Fitting a helical minibinder to HigB

A protein surface is already well solvated, and a binder must repay the cost of stripping that water away. Buried charges need partners, and nonpolar groups need a close fit, all from side chains held on a fairly rigid frame. Here the surface belongs to the mRNA interferase HigB, and the frame is a helical minibinder of 94 residues.

The target sequence is MRVISKKALLDFIKRHPGARSALLTWYSLAQACLAYGYNDLKQTFAGVDYVPPQYTVFDVGGNRFRIVAAIHYNRQSIFVRHVMTHAEYDLWTRKNLNS

The starting binder is QSEAERRKRRRARSAIYFYKEEKREFRKFVRDVERLRRQLARSGGDDEELREELADRLRDEAIYADFLAAAREDYEQIREQYPDDPELRRLLLQ

The predicted pose of the binder on its target:
């Protein structure tokens, strides 16, 4: 699938250099992945959850990091919204999803 | 109202927030494309690396615009379904 954009990953890596290997591995898997729904993603990604209303969240680097994405399956496109540590993700969910 | 109706309204609110967030992100994306256009113009149009980067970003912009249009259709359906809901109307006007 097309990942939009790699810049979001690179910007996070600048703040968290230890994430580089895990995030670039995720990027390669995402580019090679052909998925037509959430269940297809689970065949490629061990740690992936659907988070209402329309987010897909990837566990990356043994649960150290989270990628929050919006996925447009009929265009085969993954929009990276946030790249976060686990702690940042917990704060984000409290502010944005728990209402 | 019933509990089922309250759940339905919460889902409607979440879809409105999602659309508004995606619209904000799209505007940032468009500004970045405009910035690249200005940068290429300042170089006289002969920086091939900038030209290729701009072409990629324009392709991504077209894909993003299509995704946003789908999200907008969901938003418009919510707006039609709940025309007199004051809480949803407030969110829709923001």
């Amino acid at each position: 699938m097309r990942v939009i954009s790699k810049k979001a990953l690179l910007d996070f890596i600048k703040r968290h250099p230890g994430a580089r290997s895990a995030l670039l591995t995720w990027y390669s898997l995402a580019q090679a992945c052909l998925a037509y729904g959430y269940n297809d993603l689970k065949q490629t990604f061990a740690g992936v959850d659907y988070v209402p209303p329309q987010y897909t969240v990837f566990d990356v680097g043994g649960n150290r990091f989270r990628i929050v994405a919006a996925i447009h399956y009929n265009r085969q496109s993954i929009f990276v919204r946030h790249v976060m540590t686990h702690a940042e993700y917990d704060l984000w969910t409290r502010k944005n999803l728990n209402s | 109202q019933s509990e089922a109706e309250r759940r339905k309204r919460r889902r409607a609110r979440s879809a409105i927030y999602f659309y508004k967030e995606e619209k904000r992100e799209f505007r940032k994306f468009v500004r970045d494309v405009e910035r690249l256009r200005r940068q290429l113009a300042r170089s006289g149009g002969d920086d091939e690396e900038l030209r290729e980067e701009l072409a990629d970003r324009l392709r991504d912009e077209a894909i993003y615009a299509d995704f946003l249009a789908a999200a907008r259709e969901d938003y418009e359906q919510i707006r039609e379904q709940y025309p007199d809901d004051p809480e949803l109307r407030r969110l829709l006007l923001q």

All structures and outcomes here are computed by a model, and none is measured. Each round makes one or more swaps in the parent sequence, the best binder so far. At the outset, the model cannot place the binder on the target with confidence.

In the first round, the predicted binding call for Asp56Asn + Asp60Met is a loss. Both swaps remove negative charge from the binder's second helix, but neither version has a reliable pose from which to read a cause. The starting sequence remains the parent.

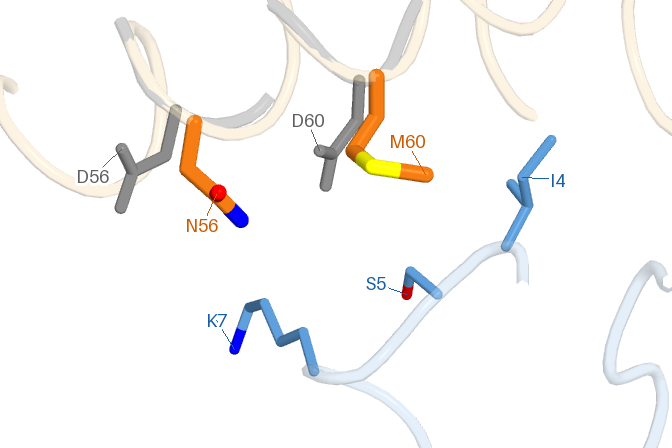
Asp56Asn + Asp60Met near target Ile4, Ser5 and Lys7, with the old binder overlaid on the new pose, old side chains gray, new ones orange and target residues blue. In every panel, a dashed line is a polar contact in that particular model; some don't hold up in repeat predictions, and the text doesn't count them.

The Arg10Ile variant shows essentially unchanged predicted binding. Trading a cation for a branched hydrocarbon in the first helix leaves the pose unresolved, and the swap is dropped.

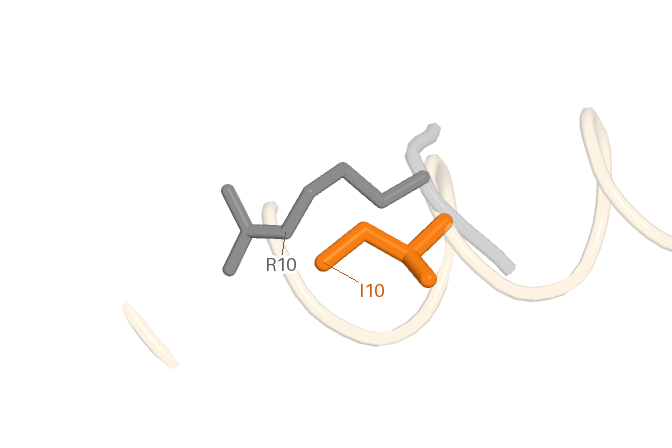
Arg10Ile, with the old binder overlaid on the new pose and no target residue close enough to draw.

Glu22Asp reads as probably no real difference in predicted affinity. This first-helix acid keeps its charge and loses one methylene of reach. Placement stays uncertain, and the glutamate is retained.

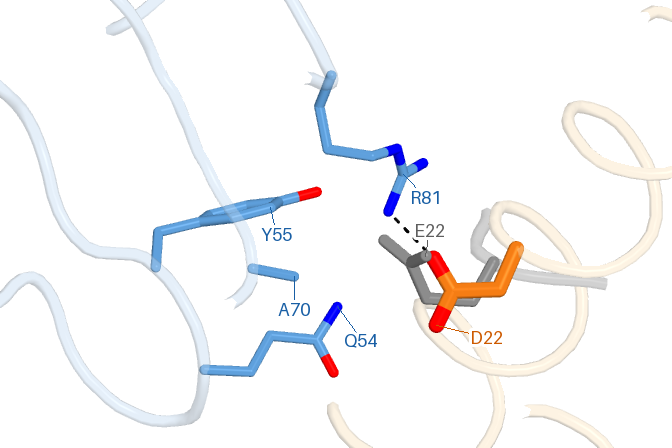
Glu22Asp with target Gln54, Tyr55, Ala70 and Arg81.

Relative to the parent sequence, Glu21Ile + Arg59Glu + Asp60Ile + Phe67Tyr seems to disfavor the modelled complex. Two acids become nonpolar, a charge is reversed and a ring gains a hydroxyl. Without a dependable pose the effects cannot be separated, and the set is discarded.

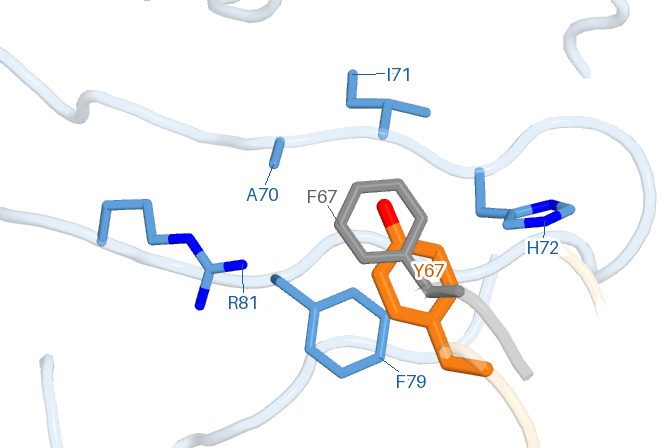
Phe67Tyr with target Ala70, Ile71, His72, Phe79 and Arg81.

The computed call for Phe18Arg + Glu21Ser + Glu22Lys + Asp66Ser is a loss, and the parent stands. The binder sheds an aromatic ring and becomes markedly more positive. That could suit a basic surface poorly, though no trustworthy contacts support the inference.

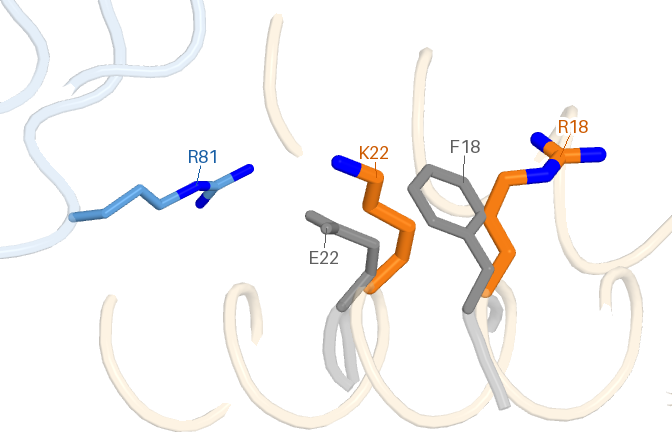
Phe18Arg + Glu22Lys near target Arg81, with the old binder overlaid on the new pose.

The Ala55Arg variant shows reduced binding in the prediction. It adds bulk and positive charge to the second helix, but the pose is too uncertain to explain the decline. Alanine stays.

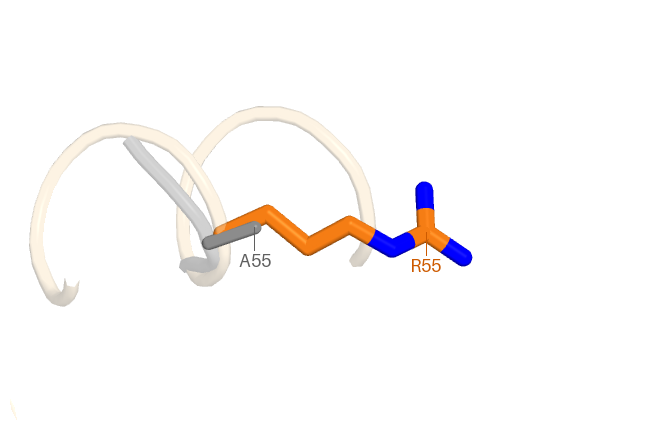
Ala55Arg, with the old binder overlaid on the new pose and no target residue in range.

Arg10Glu + Glu25Arg + Phe67Leu + Asp74Arg reads as a probable loss in computed affinity. Three charge reversals accompany the removal of a second-helix ring, again with no settled placement to apportion the cost. None is kept.

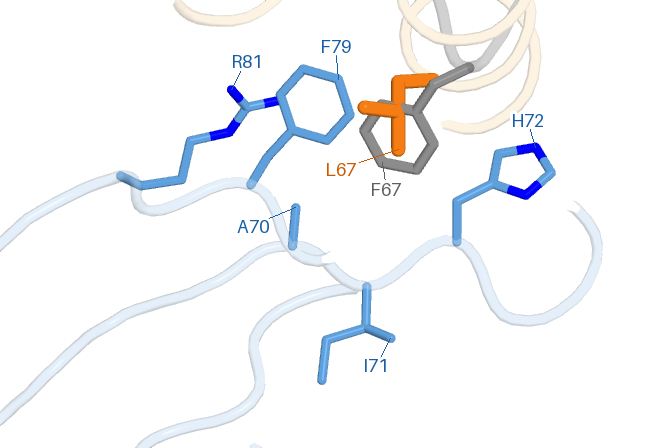
Phe67Leu with target Ala70, Ile71, His72, Phe79 and Arg81.

Against the parent sequence, Ala71Leu is predicted to favor complex formation, and it is carried forward. A credible pose now emerges, yet Leu71, in the second helix, makes no persistent contact with the target. The benefit may be indirect, perhaps through firmer packing within the binder.

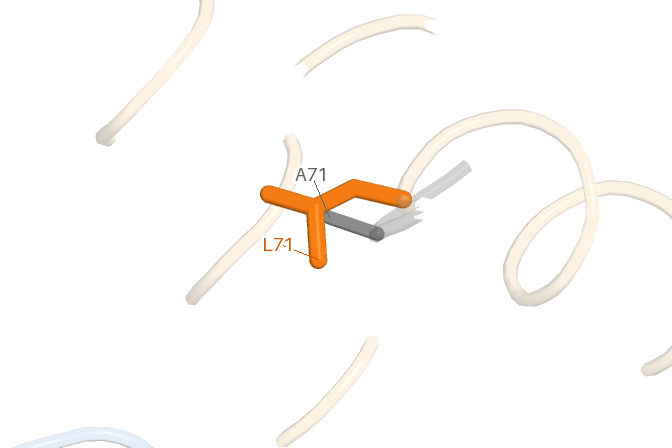
Ala71Leu, with no target residue near enough to draw.

The predicted call for Phe67Tyr alone is no change. Either ring lies against the target's His72 and Phe79, which suggests that the shared aromatic face does the work and the hydroxyl adds little. Phenylalanine remains for now.

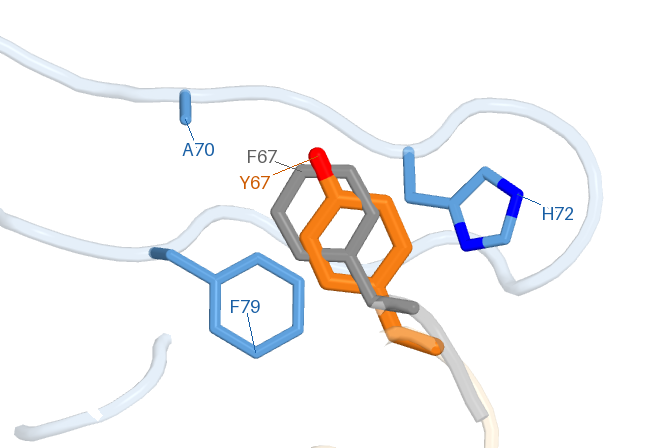
Phe67Tyr with target Ala70, His72 and Phe79.

The Glu22Gln + Asp60Tyr variant shows sharply reduced predicted binding and is set aside. In the parent, binder Glu22 forms a salt bridge with target Arg81, while binder Asp60 pairs with target Arg2 and rests against Ile4. Neither replacement carries a charge, and the pose becomes unreliable. Losing these ion pairs is a likely cause, although their separate worth is unknown.

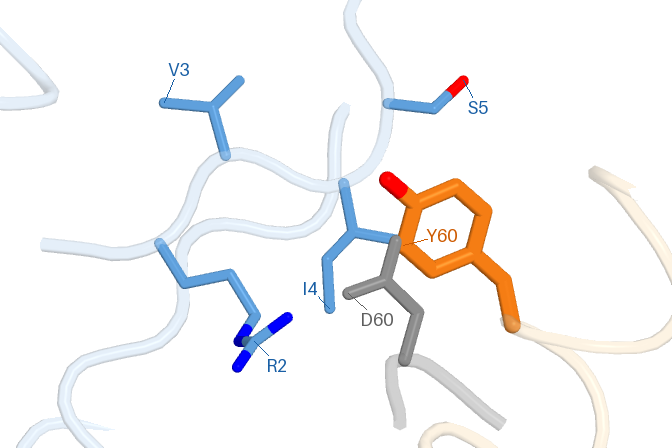
Asp60Tyr with target Arg2, Val3, Ile4 and Ser5.

Glu25Asn + Asp66Glu + Phe67Tyr + Asp74Gln reads as a probable gain in modelled affinity and becomes the parent sequence. Asn25 lies against target Arg81 as the glutamate did. The longer Glu66 keeps the salt bridge to target Arg75 and also packs along it. Tyr67 extends the ring's contacts to target Ala70, and Gln74 hydrogen-bonds to target Gln54, where the aspartate had no lasting partner.

Elsewhere, binder Phe18 settles onto the target's Pro53 and Tyr55, and binder Ile63 meets target Arg75. The broader interface plausibly explains the gain. No single swap can claim it, and Phe67Tyr was neutral by itself.

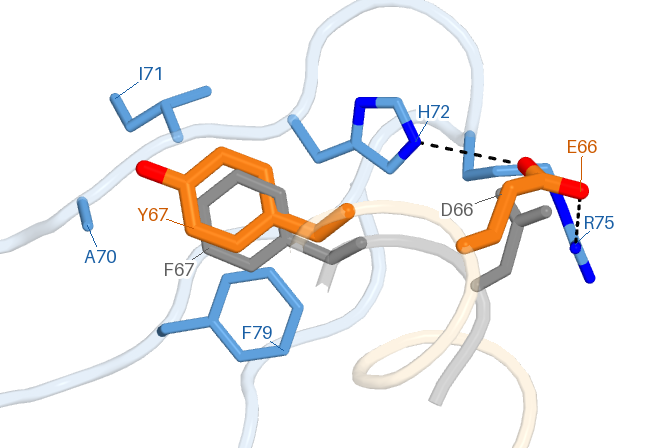
Phe67Tyr + Asp66Glu with target Ala70, Ile71, His72, Arg75 and Phe79.

Compared with this parent, Phe18Tyr + Arg57Lys + Asp60Gln + Ala70Pro seems to disfavor the predicted complex strongly. Beforehand, binder Phe18 covers target Pro53, Gln54 and Tyr55, and Asp60 pairs with target Arg2. Binder Arg57 only grazes target Lys7, and binder Ala70 has no regular partner. Afterward no pose is dependable. The neutralized acid is one suspect, and another is proline, which lacks the backbone NH needed to continue the second helix. All four swaps are dropped.

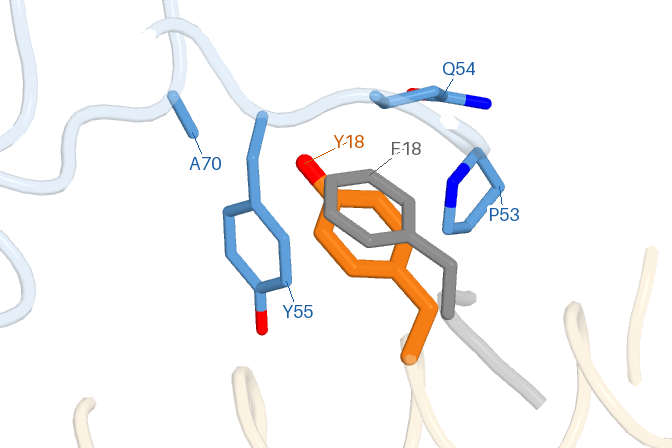
Phe18Tyr with target Pro53, Gln54, Tyr55 and Ala70.

The computed call for Tyr64Ala is a gain, and the swap is kept. In the second helix, Tyr64 packs against the target's Phe79 and Arg81 and hydrogen-bonds to the latter. Alanine retains only the Phe79 contact, but binder Phe29, from the first helix, now reaches target Ile4 and Phe79. The large ring probably obstructed a better nonpolar fit, so a residue with favorable-looking contacts can still be a liability.

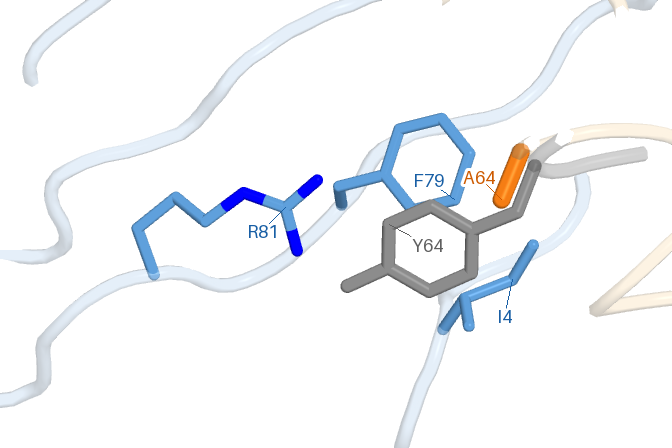
Tyr64Ala with target Ile4, Phe79 and Arg81.

The Ala62Glu + Glu66Asp variant shows improved predicted binding and becomes the parent. Ala62 had no stable contact, whereas Glu62 takes over the salt bridge to target Arg75. One helical turn away, position 66 returns to aspartate and hydrogen-bonds to target His72. Giving each acid its own partner appears to outweigh a new, potentially repulsive approach of binder Arg57 to target Arg2.

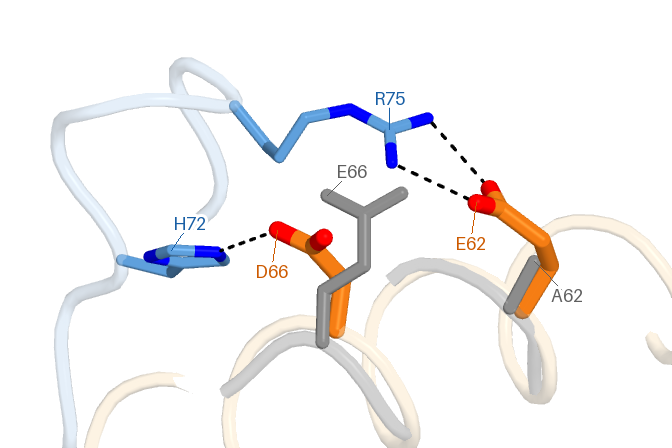
Ala62Glu + Glu66Asp with target His72 and Arg75.

Ala70Ser reads as probably no real difference in expected affinity, and it is not adopted. Both small side chains merely brush target His72. The hydrogen bond from binder Gln74 to target Gln54 disappears at no evident cost, suggesting that it contributes modestly.

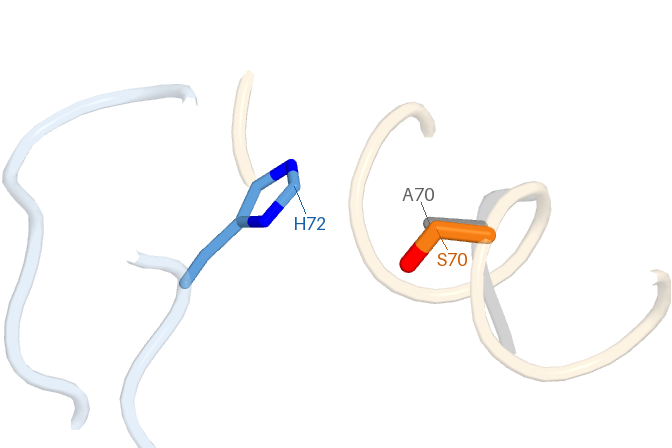
Ala70Ser with target His72.

Relative to the parent sequence, Arg42Ala seems to leave the modelled complex unaffected. Neither side chain at this first-helix position engages the target consistently, which fits the result. Arginine is retained.

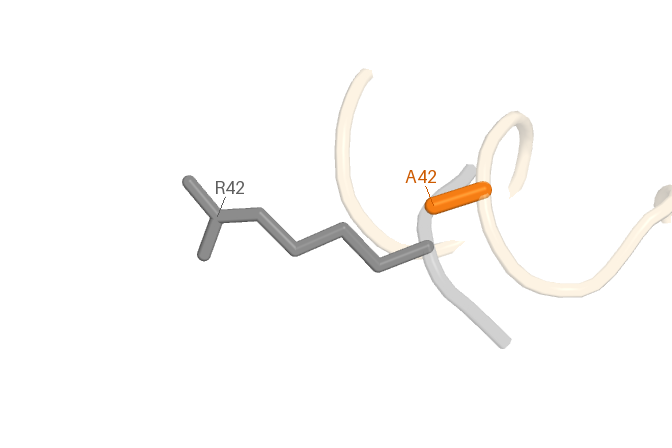
Arg42Ala, with no target residue within drawing range.

The predicted call for Arg59Met + Glu62Met + Ile63Val + Ala64Ile is a large loss. Met59 keeps the packing on target Arg2 without the clash of like charges, but Met62 gives up the salt bridge to target Arg75. The shorter Val63 holds target Ile4 while losing Arg75 and Phe79, and the bulkier Ile64 touches both Ile4 and Phe79.

The pose shifts. Binder Phe18 leaves the target's Pro53 and Tyr55 and gains its Ala70. Binder Asp56 forms a salt bridge with target Arg2, and binder Arg57 moves from that arginine to target Lys7. These new contacts apparently cannot repay the lost ion pair and disturbed central packing, though no one swap is isolated. The parent stands.

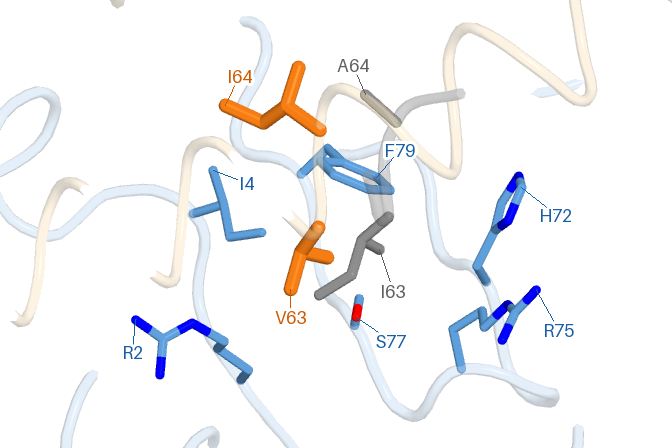
Ile63Val + Ala64Ile with target Arg2, Ile4, His72, Arg75, Ser77 and Phe79.

The Ala15Gln + Arg35Ala variant shows about the same computed binding and is not kept. In the first helix, position 15 only skims target Pro53 in either form, and position 35 has no enduring contact. Binder Arg57 no longer crowds target Arg2, but that relief brings no apparent reward.

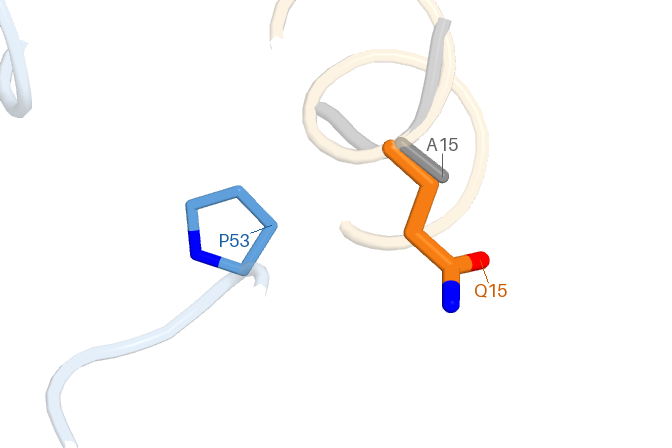
Ala15Gln with target Pro53.

The best design overall carries Glu25Asn + Ala62Glu + Tyr64Ala + Phe67Tyr + Ala71Leu + Asp74Gln. It is predicted to bind far better than the start, through a confidently modelled interface.

Its sequence is QSEAERRKRRRARSAIYFYKEEKRNFRKFVRDVERLRRQLARSGGDDEELREELADRLRDEEIAADYLAALREQYEQIREQYPDDPELRRLLLQ

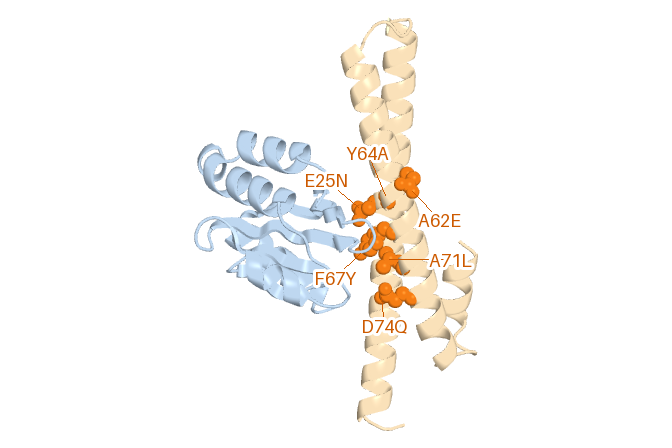
The final complex, with the target pale blue, the binder pale orange and side chains that differ from the start shown as orange spheres.

The predictions favor a close nonpolar fit over the target's strands, bordered by acids that meet its arginines. Binder Phe29 and Ile63 cover target Ile4 and Phe79, with a small residue at 64 apparently leaving them room. An aromatic ring at binder 67 lies over target His72 and Phe79, and binder Phe18 covers target Pro53, Gln54 and Tyr55. Leucine is preferred to alanine at binder 71, even without direct contact.

Around this center, the models favor carboxylates at binder 22, 60 and 62, facing target Arg81, Arg2 and Arg75 respectively, and Asp66 beside target His72. Neutral amides at binder 25 and 74 supply peripheral contacts. The predictions argue against tyrosine at 64 and, less directly because these changes come only in combinations, against neutralizing the paired acids, shortening Ile63 or putting proline into the second helix.